# Side-chain replacements in a minibinder against a lactamase

The target was a lactamase from Bacteria candidate phyla.

Target sequence: MHIQYYGLSSFKLTTKQATIITDPFHKDSGLTPPRGNADILILAQKNNKLYSAASGISGEYFEIPGPGEYDIKGVTVTGIPLGQGDKFVTIYLIESEDIRLLNLTHIKEFKMSEDELEELGEIDVLLLPVGGNSVLSAANASKVVNEIEPKLVIPSHYKMSGLIIDVDDKEKFLKEMGGKNESMDKIILKKKDLPAEGTKTIILEPLR

Starting binder sequence: MLLNEKGYIPRVKITPTEIDGKEGYRITMSLVKREGKKEEEHARLVREPAVTLKEVNEVVDEMYEEMLEILKEILEEEK

Modelled complex:
Amino acid sequence: MHIQYYGLSSFKLTTKQATIITDPFHKDSGLTPPRGNADILILAQKNNKLYSAASGISGEYFEIPGPGEYDIKGVTVTGIPLGQGDKFVTIYLIESEDIRLLNLTHIKEFKMSEDELEELGEIDVLLLPVGGNSVLSAANASKVVNEIEPKLVIPSHYKMSGLIIDVDDKEKFLKEMGGKNESMDKIILKKKDLPAEGTKTIILEPLR
Amino acid sequence: MLLNEKGYIPRVKITPTEIDGKEGYRITMSLVKREGKKEEEHARLVREPAVTLKEVNEVVDEMYEEMLEILKEILEEEK
């Protein structure tokens, strides 16, 4: 599985059978909207233009618009609605190539019972918003990591050049996590490459 | 068009199949109610043939509309 980052909560996941793009953001973010070819488009909040701006996404893609269970092109996607005050935002468990990836999208609150966390199972990769304000704070994001105990954490939805959304710098989250982290443009991941113990933090440089 | 109220969720499976000697897609949409760890299927729609993913997306949109009407009737009966 290849993992690349566009900015905000938008990712490109590439498997042998499918290219997946998540939550393409609108130009009102101040960033250049994602462009790319997709087989599958996954939306955390279809009714929010800021996170569902697909004009730059090419291909005859299948759209996953929200909660439910989807099985297409060797990819299994489970959409889980999480309450965010009066509305909900969908988080996604994406399974392909023996890798379990949990995308927390742009949630501000993460509340799951112990039973719900147990049903979720082991998580290999966690895509985690960390910028605070409209999304999880660095401190709360760190607590989510401790609850989920993923093998890899990729922070998202933090301050970057051109972004007009008021969020914290990623360093606030890195300080909460401690330890060493790596920065790279793309992850090329196989199940065997995951750490045997503990959590590794990887910073993905946004695609330009 | 979301099928998620009062514990109901859509389950969509898109399975490769052969249509007139060529690859196509079979689409199954189930309306499932979850209460804790218990699941119960309340409706099922099956469609074929769809030849491309664009056709799959269009057929799924139609199935979503049909399933929303079924859910509306179920919710009225549960009142």
């Amino acid at each position: 599985m290849h993992i690349q980052y566009y900015g905000l909560s938008s990712f490109k996941l590439t498997t042998k059978q499918a290219t997946i793009i998540t939550d393409p953001f609108h130009k009102d973010s101040g960033l250049t909207p994602p462009r790319g070819n997709a087989d599958i488009l996954i939306l955390a909040q279809k009714n929010n233009k800021l996170y569902s701006a697909a004009s730059g996404i090419s291909g005859e893609y299948f759209e996953i618009p929200g909660p439910g269970e989807y099985d297409i092109k060797g990819v299994t996607v489970t959409g889980i609605p999480l309450g965010q005050g009066d509305k909900f935002v969908t988080i996604y468990l994406i399974e392909s190539e023996d890798i379990r990836l949990l995308n927390l999208t742009h949630i501000k609150e993460f509340k799951m019972s112990e039973d719900e966390l147990e049903e979720l199972g082991e998580i290999d990769v966690l895509l985690l918003p960390v910028g605070g304000n409209s999304v999880l704070s660095a401190a709360n994001a760190s607590k989510v990591v401790n609850e989920i105990e993923p093998k890899l954490v990729i922070p998202s939805h933090y301050k970057m050049s051109g972004l007009i959304i008021d969020v914290d710098d990623k360093e606030k989250f890195l300080k909460e996590m401690g330890g060493k982290n790596e920065s790279m443009d793309k992850i090329i991941l196989k199940k065997k490459d995951l750490p045997a113990e503990g959590t590794k933090t990887i910073i993905l440089e946004p695609l330009r | 068009m979301l099928l998620n109220e009062k514990g109901y969720i859509p389950r969509v499976k898109i399975t490769p199949t052969e249509i007139d000697g060529k690859e196509g897609y079979r689409i199954t949409m189930s309306l499932v109610k979850r209460e804790g760890k218990k699941e119960e299927e309340h409706a099922r729609l099956v469609r074929e043939p769809a030849v491309t993913l664009k056709e799959v997306n269009e057929v799924v949109d139609e199935m979503y509309e049909e399933m929303l009407e079924i859910l509306k009737e179920i919710l009225e009966e549960e009142k």

Nothing here was measured; all structures and effects on binding are predictions.

## L2W, I9Y and I14K

Introduced into the starting design, L2W, I9Y and I14K together produced a loss in predicted binding. In the binder's first strand, I14 had rested against target F62 and I72 and formed a backbone hydrogen bond with D71. K14 kept only F62, plausibly because a charged side chain suits this nonpolar patch poorly. Loop residue W2 lost leucine's contact with target F88, while Y9, like isoleucine, only grazed target E69. The binder shifted, and no single replacement could be blamed. The starting design remained the incumbent.

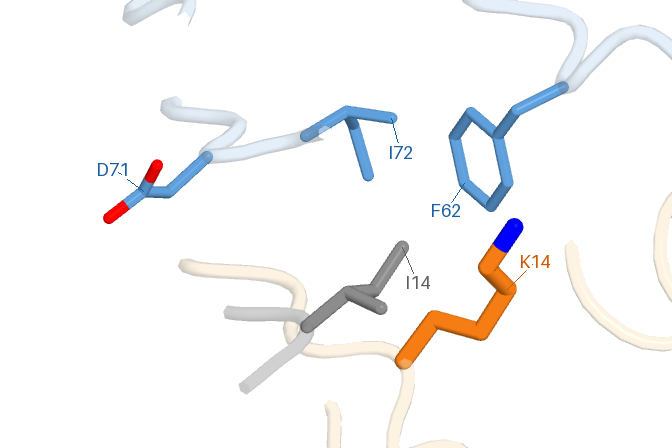
I14K beside target F62, D71 and I72, with the old side chain in gray, the new one in orange and target residues in blue. In every panel, a dashed line is a polar contact in that particular model; the description keeps to bonds found in a majority of the models.

## L53R

Our model suggested that L53R did not appreciably affect recognition of the target. L53, in the binder's first helix, had only brushed target D39, E60, I72 and K73. Arginine formed a salt bridge with D39 and lay against E60, but also approached the positive K73. Attraction and repulsion may have cancelled, and the candidate was set aside.

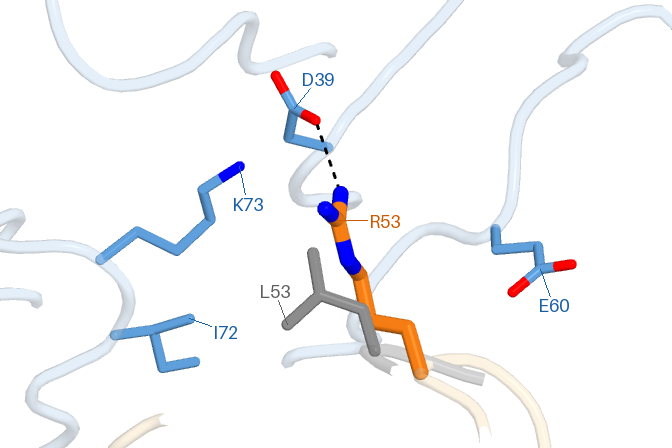
L53R with target D39, E60, I72 and K73.

## V60I

Following V60I, the binder was predicted to bind more weakly. Both valine and isoleucine at this helix position touched target F62, so the contacts did not explain the loss. The extra carbon may have been hard to accommodate beside the ring. Valine stayed.

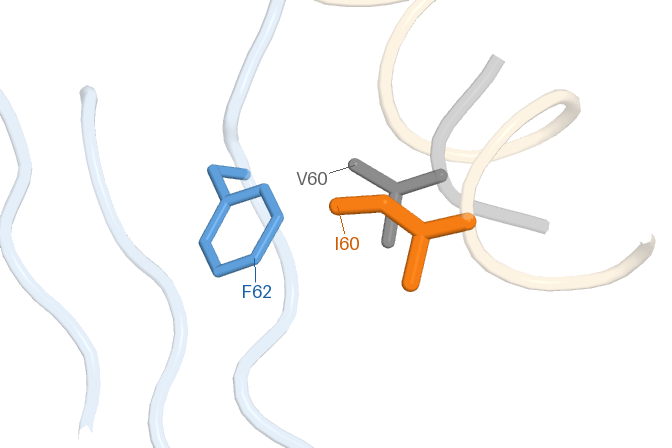
V60I next to target F62.

## R11K

In our computational screen, R11K was predicted to leave binding essentially unchanged. Lysine in the binder's first strand reproduced both arginine's packing against target E69 and their salt bridge. Either long, positive side chain apparently served, and the incumbent kept arginine.

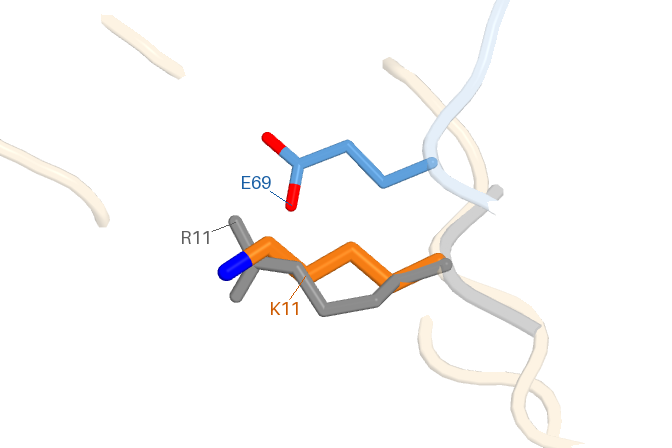
R11K and target E69.

## N4W

N4W in the binder was expected to raise affinity for the target. Asparagine in this loop had reached only target P67, whereas tryptophan lay against P67, P81 and F88. Proline and phenylalanine rings make good partners for a broad indole, and burying these nonpolar surfaces probably supplied the gain. This candidate became the incumbent.

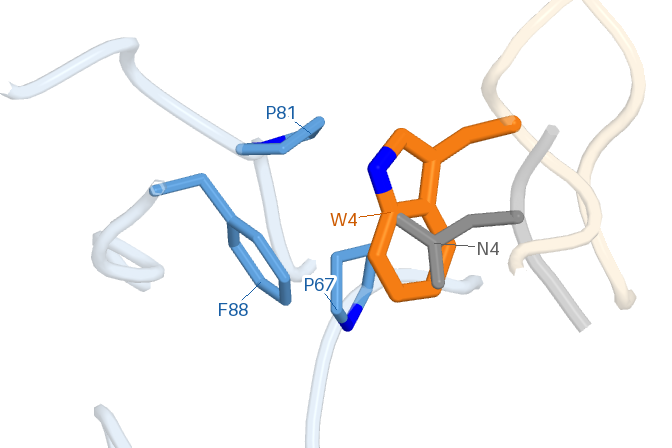
N4W among target P67, P81 and F88.

## V60I alongside W4

Introduced into the new incumbent, V60I produced a large loss in predicted binding. Isoleucine again kept the contact with target F62. Farther away, binder W4 exchanged target F88 for I80, and binder T52 lost a hydrogen bond to target E60. A bulkier residue may have altered how the helix sat, although the contacts left the cause uncertain. Valine was retained.

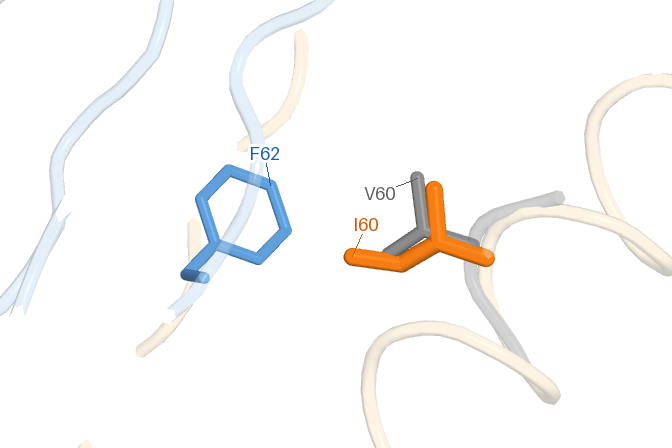
V60I in the W4-containing binder, with target F62.

## I9Q

Our model suggested that I9Q hindered recognition of the target. In the incumbent, I9 of the first strand lay against target E69; glutamine made only glancing contact, and the hydrogen bond from binder T52 to target E60 also disappeared. Isoleucine favors strand geometry and can cover the carbon stem of a glutamate, either of which may have mattered. It was kept.

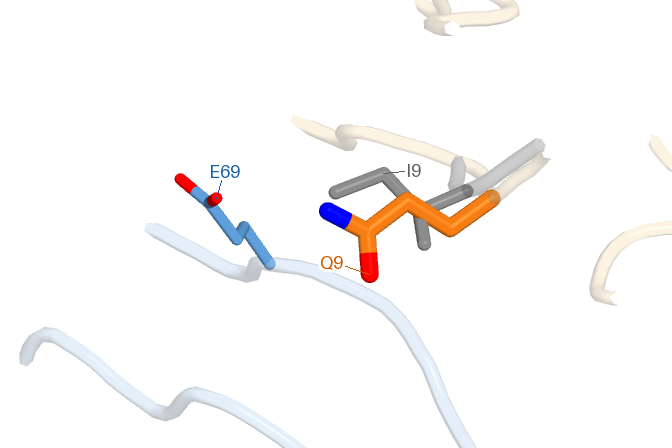
I9Q beside target E69.

## K54G

Following K54G, the binder was predicted to bind more strongly. Lysine, near the start of the first helix, had leaned on target E60 without forming a salt bridge. With glycine, the backbone itself hydrogen-bonded to E60, and neighboring binder L53 settled against that residue too. Removing the side chain probably allowed a closer approach, outweighing the loss of binder T52's packing on E60 and of a hydrogen bond from binder N57 to the backbone of target Y61. G54 was carried forward with W4.

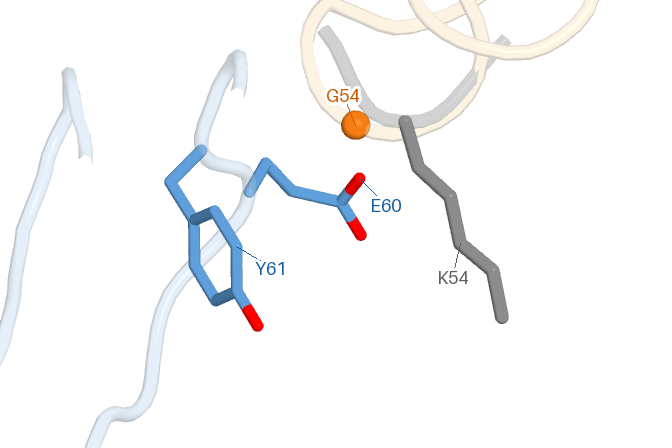
K54G with target E60 and Y61.

## I14L

In our computational screen, I14L was predicted to weaken binding. Leucine preserved the strand's contacts with target F62 and I72 and its backbone hydrogen bond with D71, so the local contacts offered no explanation. Elsewhere, binder L53 parted from target D39. Isoleucine, which branches closer to the backbone, may have suited the strand or the patch better, and it stayed.

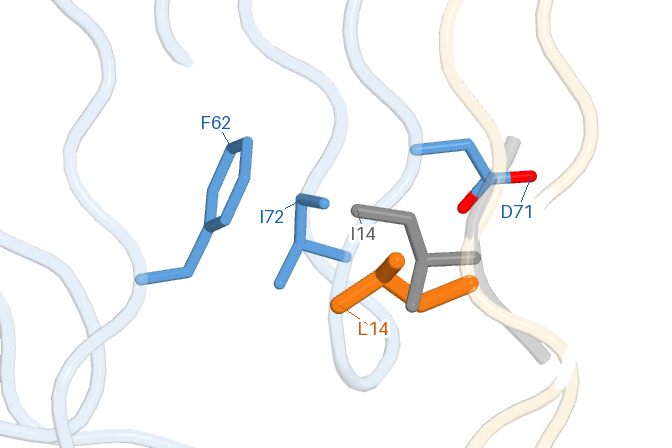
I14L against target F62, D71 and I72.

## L3P

L3P in the binder was expected to lower affinity for the target. Neither side chain at this loop position made lasting contact with the target. Proline restricts the backbone and could have disturbed the loop carrying W4. However, the contacts that vanished lay in the binder's helix, including G54's hydrogen bond to target E60, and the connection was unclear. The candidate was dropped.

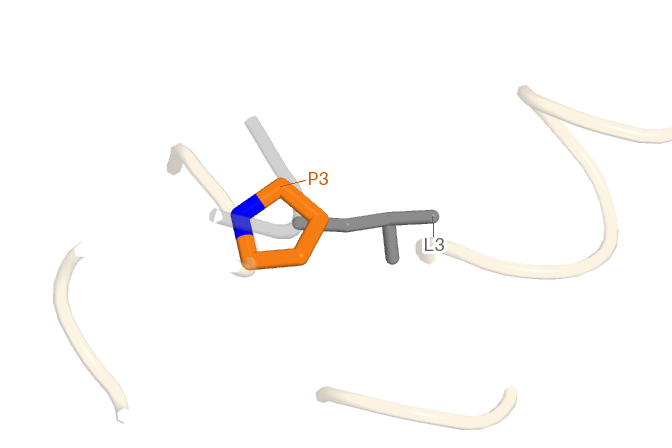
L3P, with no target residue near enough to be drawn.

## L53E

Introduced into the incumbent, L53E produced a large loss in predicted binding. By this stage, binder L53 lay against target D39, E60 and F62. Glutamate still touched E60 and F62 and gained a salt bridge with K73, but placed its negative charge close to that of E60. Repulsion, together with the cost of partly burying a carboxylate, probably outweighed the new ion pair. Arginine had been tolerated here earlier, suggesting that the sign of the charge mattered. Leucine remained.

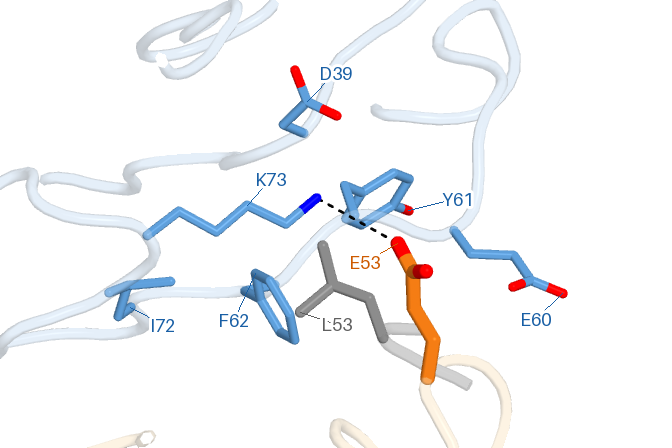
L53E amid target D39, E60, Y61, F62, I72 and K73.

## L53A

Our model suggested that L53A hindered recognition of the target. Alanine retained contact with target E60 and F62 but no longer reached D39. With no charge introduced, the loss most likely reflected poorer filling of the site, which both leucine and arginine were long enough to span. The incumbent stood.

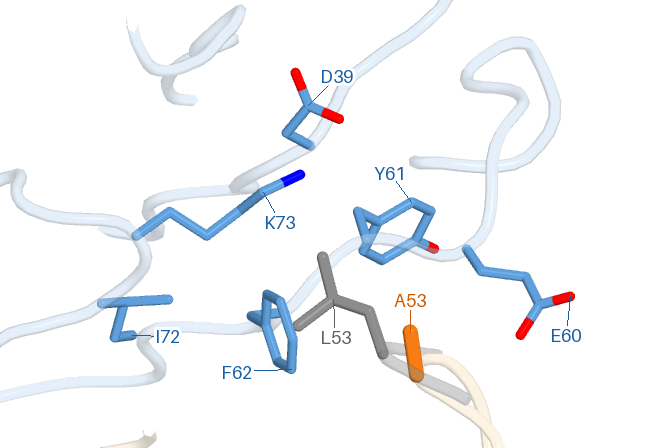
L53A amid target D39, E60, Y61, F62, I72 and K73.

## P10L, T52K and E55L

Following P10L, T52K and E55L, the binder was predicted to bind more strongly. In the first strand, L10 kept the backbone hydrogen bond with target E69 but gave up proline's contact with G68. Just before the helix, K52 lay against target E60 in place of threonine's hydrogen bond. Binder E55 had skimmed E60, whereas L55 had no persistent target contact. Binder L53 also gained target Y61, and binder L2 moved from target F88 to G85.

Removing an acid and adding a base near E60 may have improved the electrostatics, but no replacement was tested alone. All three entered the incumbent.

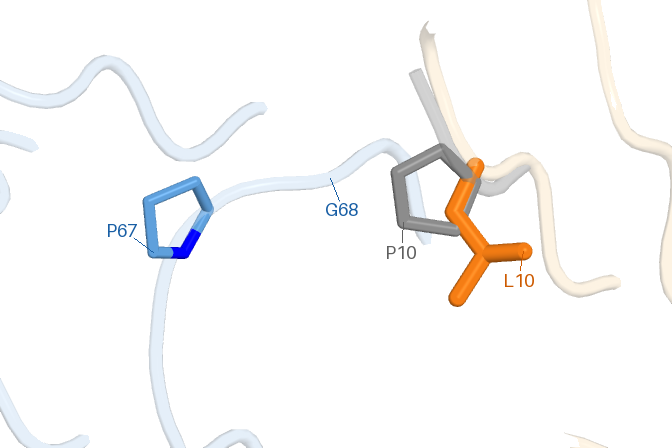
P10L near target P67 and G68.

## V56S

In our computational screen, V56S was predicted to weaken binding greatly. Valine in the binder's helix had sat against target F62, which serine scarcely reached. Binder L53 also lost target E60 and Y61. A small polar side chain probably left the aromatic ring poorly covered, and a new salt bridge between binder K52 and target E60 did not compensate. Valine was kept.

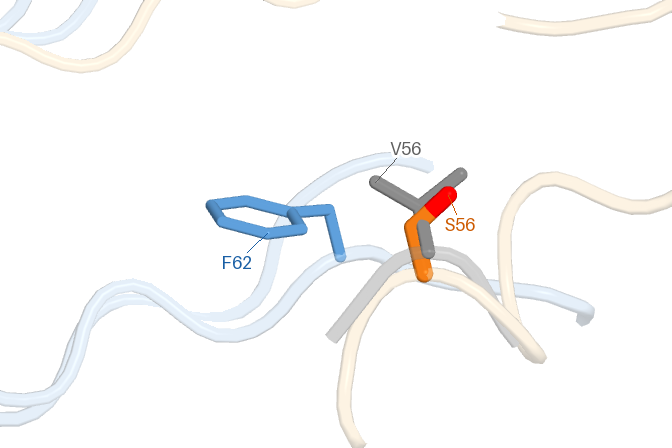
V56S beside target F62.

## L10F

L10F in the binder was expected to lower affinity for the target sharply. Both residues formed the same backbone hydrogen bond with target E69, and neither side chain packed against the target, so the contacts gave no reason for the loss. Phenylalanine may have fitted the binder's own fold less well than proline or leucine. L10 stayed.

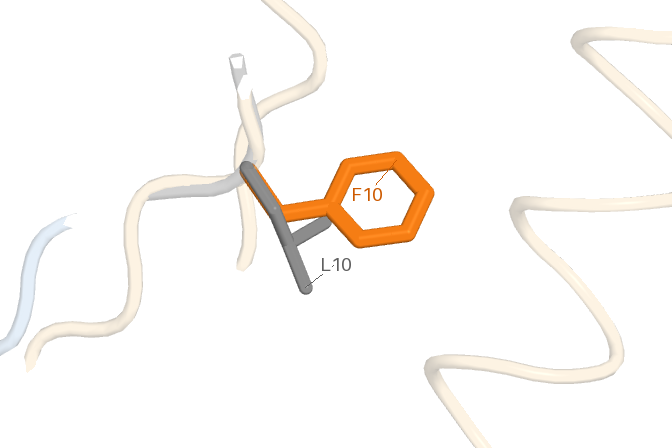
L10F, with no target residue close enough to appear.

## W4D

Introduced into the incumbent, W4D produced a large loss in predicted binding. Aspartate held none of tryptophan's contacts with target P67, P81 and F88, and nearby binder L2 came away from target G85. A short, charged side chain seemed ill suited to this nonpolar surface, in keeping with tryptophan's earlier advantage over asparagine. The candidate was discarded.

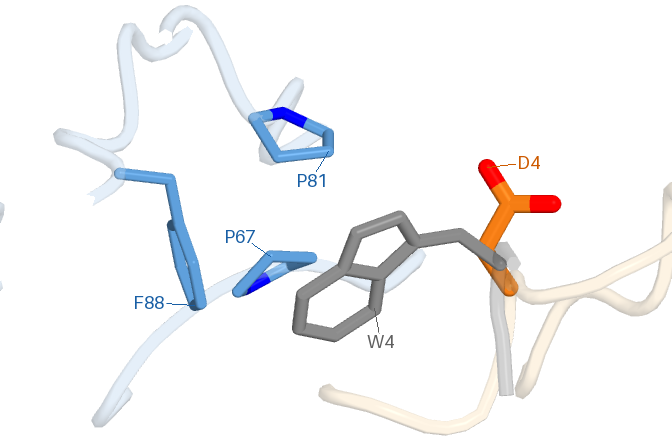
W4D with target P67, P81 and F88.

## L2E, W4H and K52T

Our model suggested that L2E, W4H and K52T together greatly hindered recognition of the target. Binder E2 lost leucine's contact with target G85. H4 still touched target P81 and F88, but its smaller, more polar ring missed P67. T52 restored a hydrogen bond to target E60, while binder L53 lost target Y61. Reduced nonpolar coverage by the loop was a plausible cause, although the individual effects could not be separated. The incumbent was unchanged.

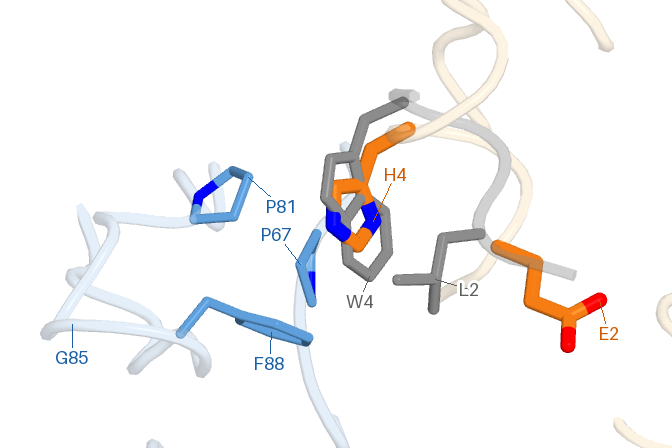
W4H and L2E with target P67, P81, G85 and F88.

## The final design

The best design carried N4W, P10L, T52K, K54G and E55L. It was predicted to bind far more strongly than the starting design, with a confidently modelled interface.

Final binder sequence: MLLWEKGYILRVKITPTEIDGKEGYRITMSLVKREGKKEEEHARLVREPAVKLGLVNEVVDEMYEEMLEILKEILEEEK

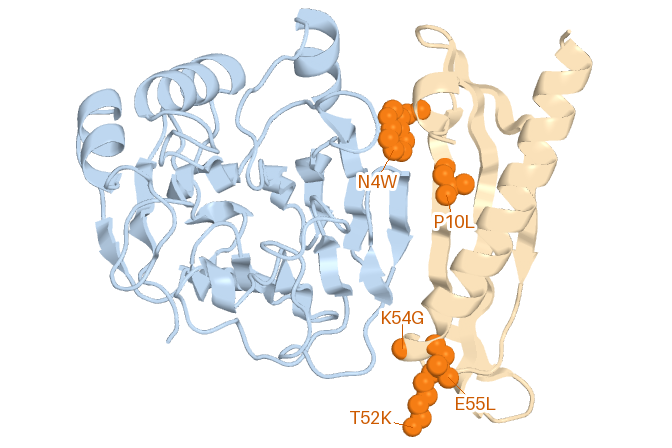
The final complex, with the target in pale blue, the binder in pale orange and side chains that differ from the start as orange spheres.

## What the target wants from a binder

The predictions favored a binder strand paired with target E69 and D71 through the backbones of L10, V12 and I14. Along that strand, they preferred isoleucine at positions 9 and 14, accepted arginine or lysine at 11 opposite target E69, and disfavored phenylalanine at 10.

They also favored nonpolar cover for two patches. Target P67, P81 and F88 were best served by tryptophan at binder position 4. Target F62 was enclosed by binder I14, L53, V56, N57 and V60, and shape mattered there: serine at 56, alanine at 53 and isoleucine at 60 all lowered predicted binding.

Near target E60, the predictions favored glycine at binder position 54, with its backbone hydrogen bond. K52 and L55 were supported only jointly with L10. Acidic side chains at binder positions 4 and 53 and proline at 3 were best avoided, and a new salt bridge did not by itself ensure a predicted gain.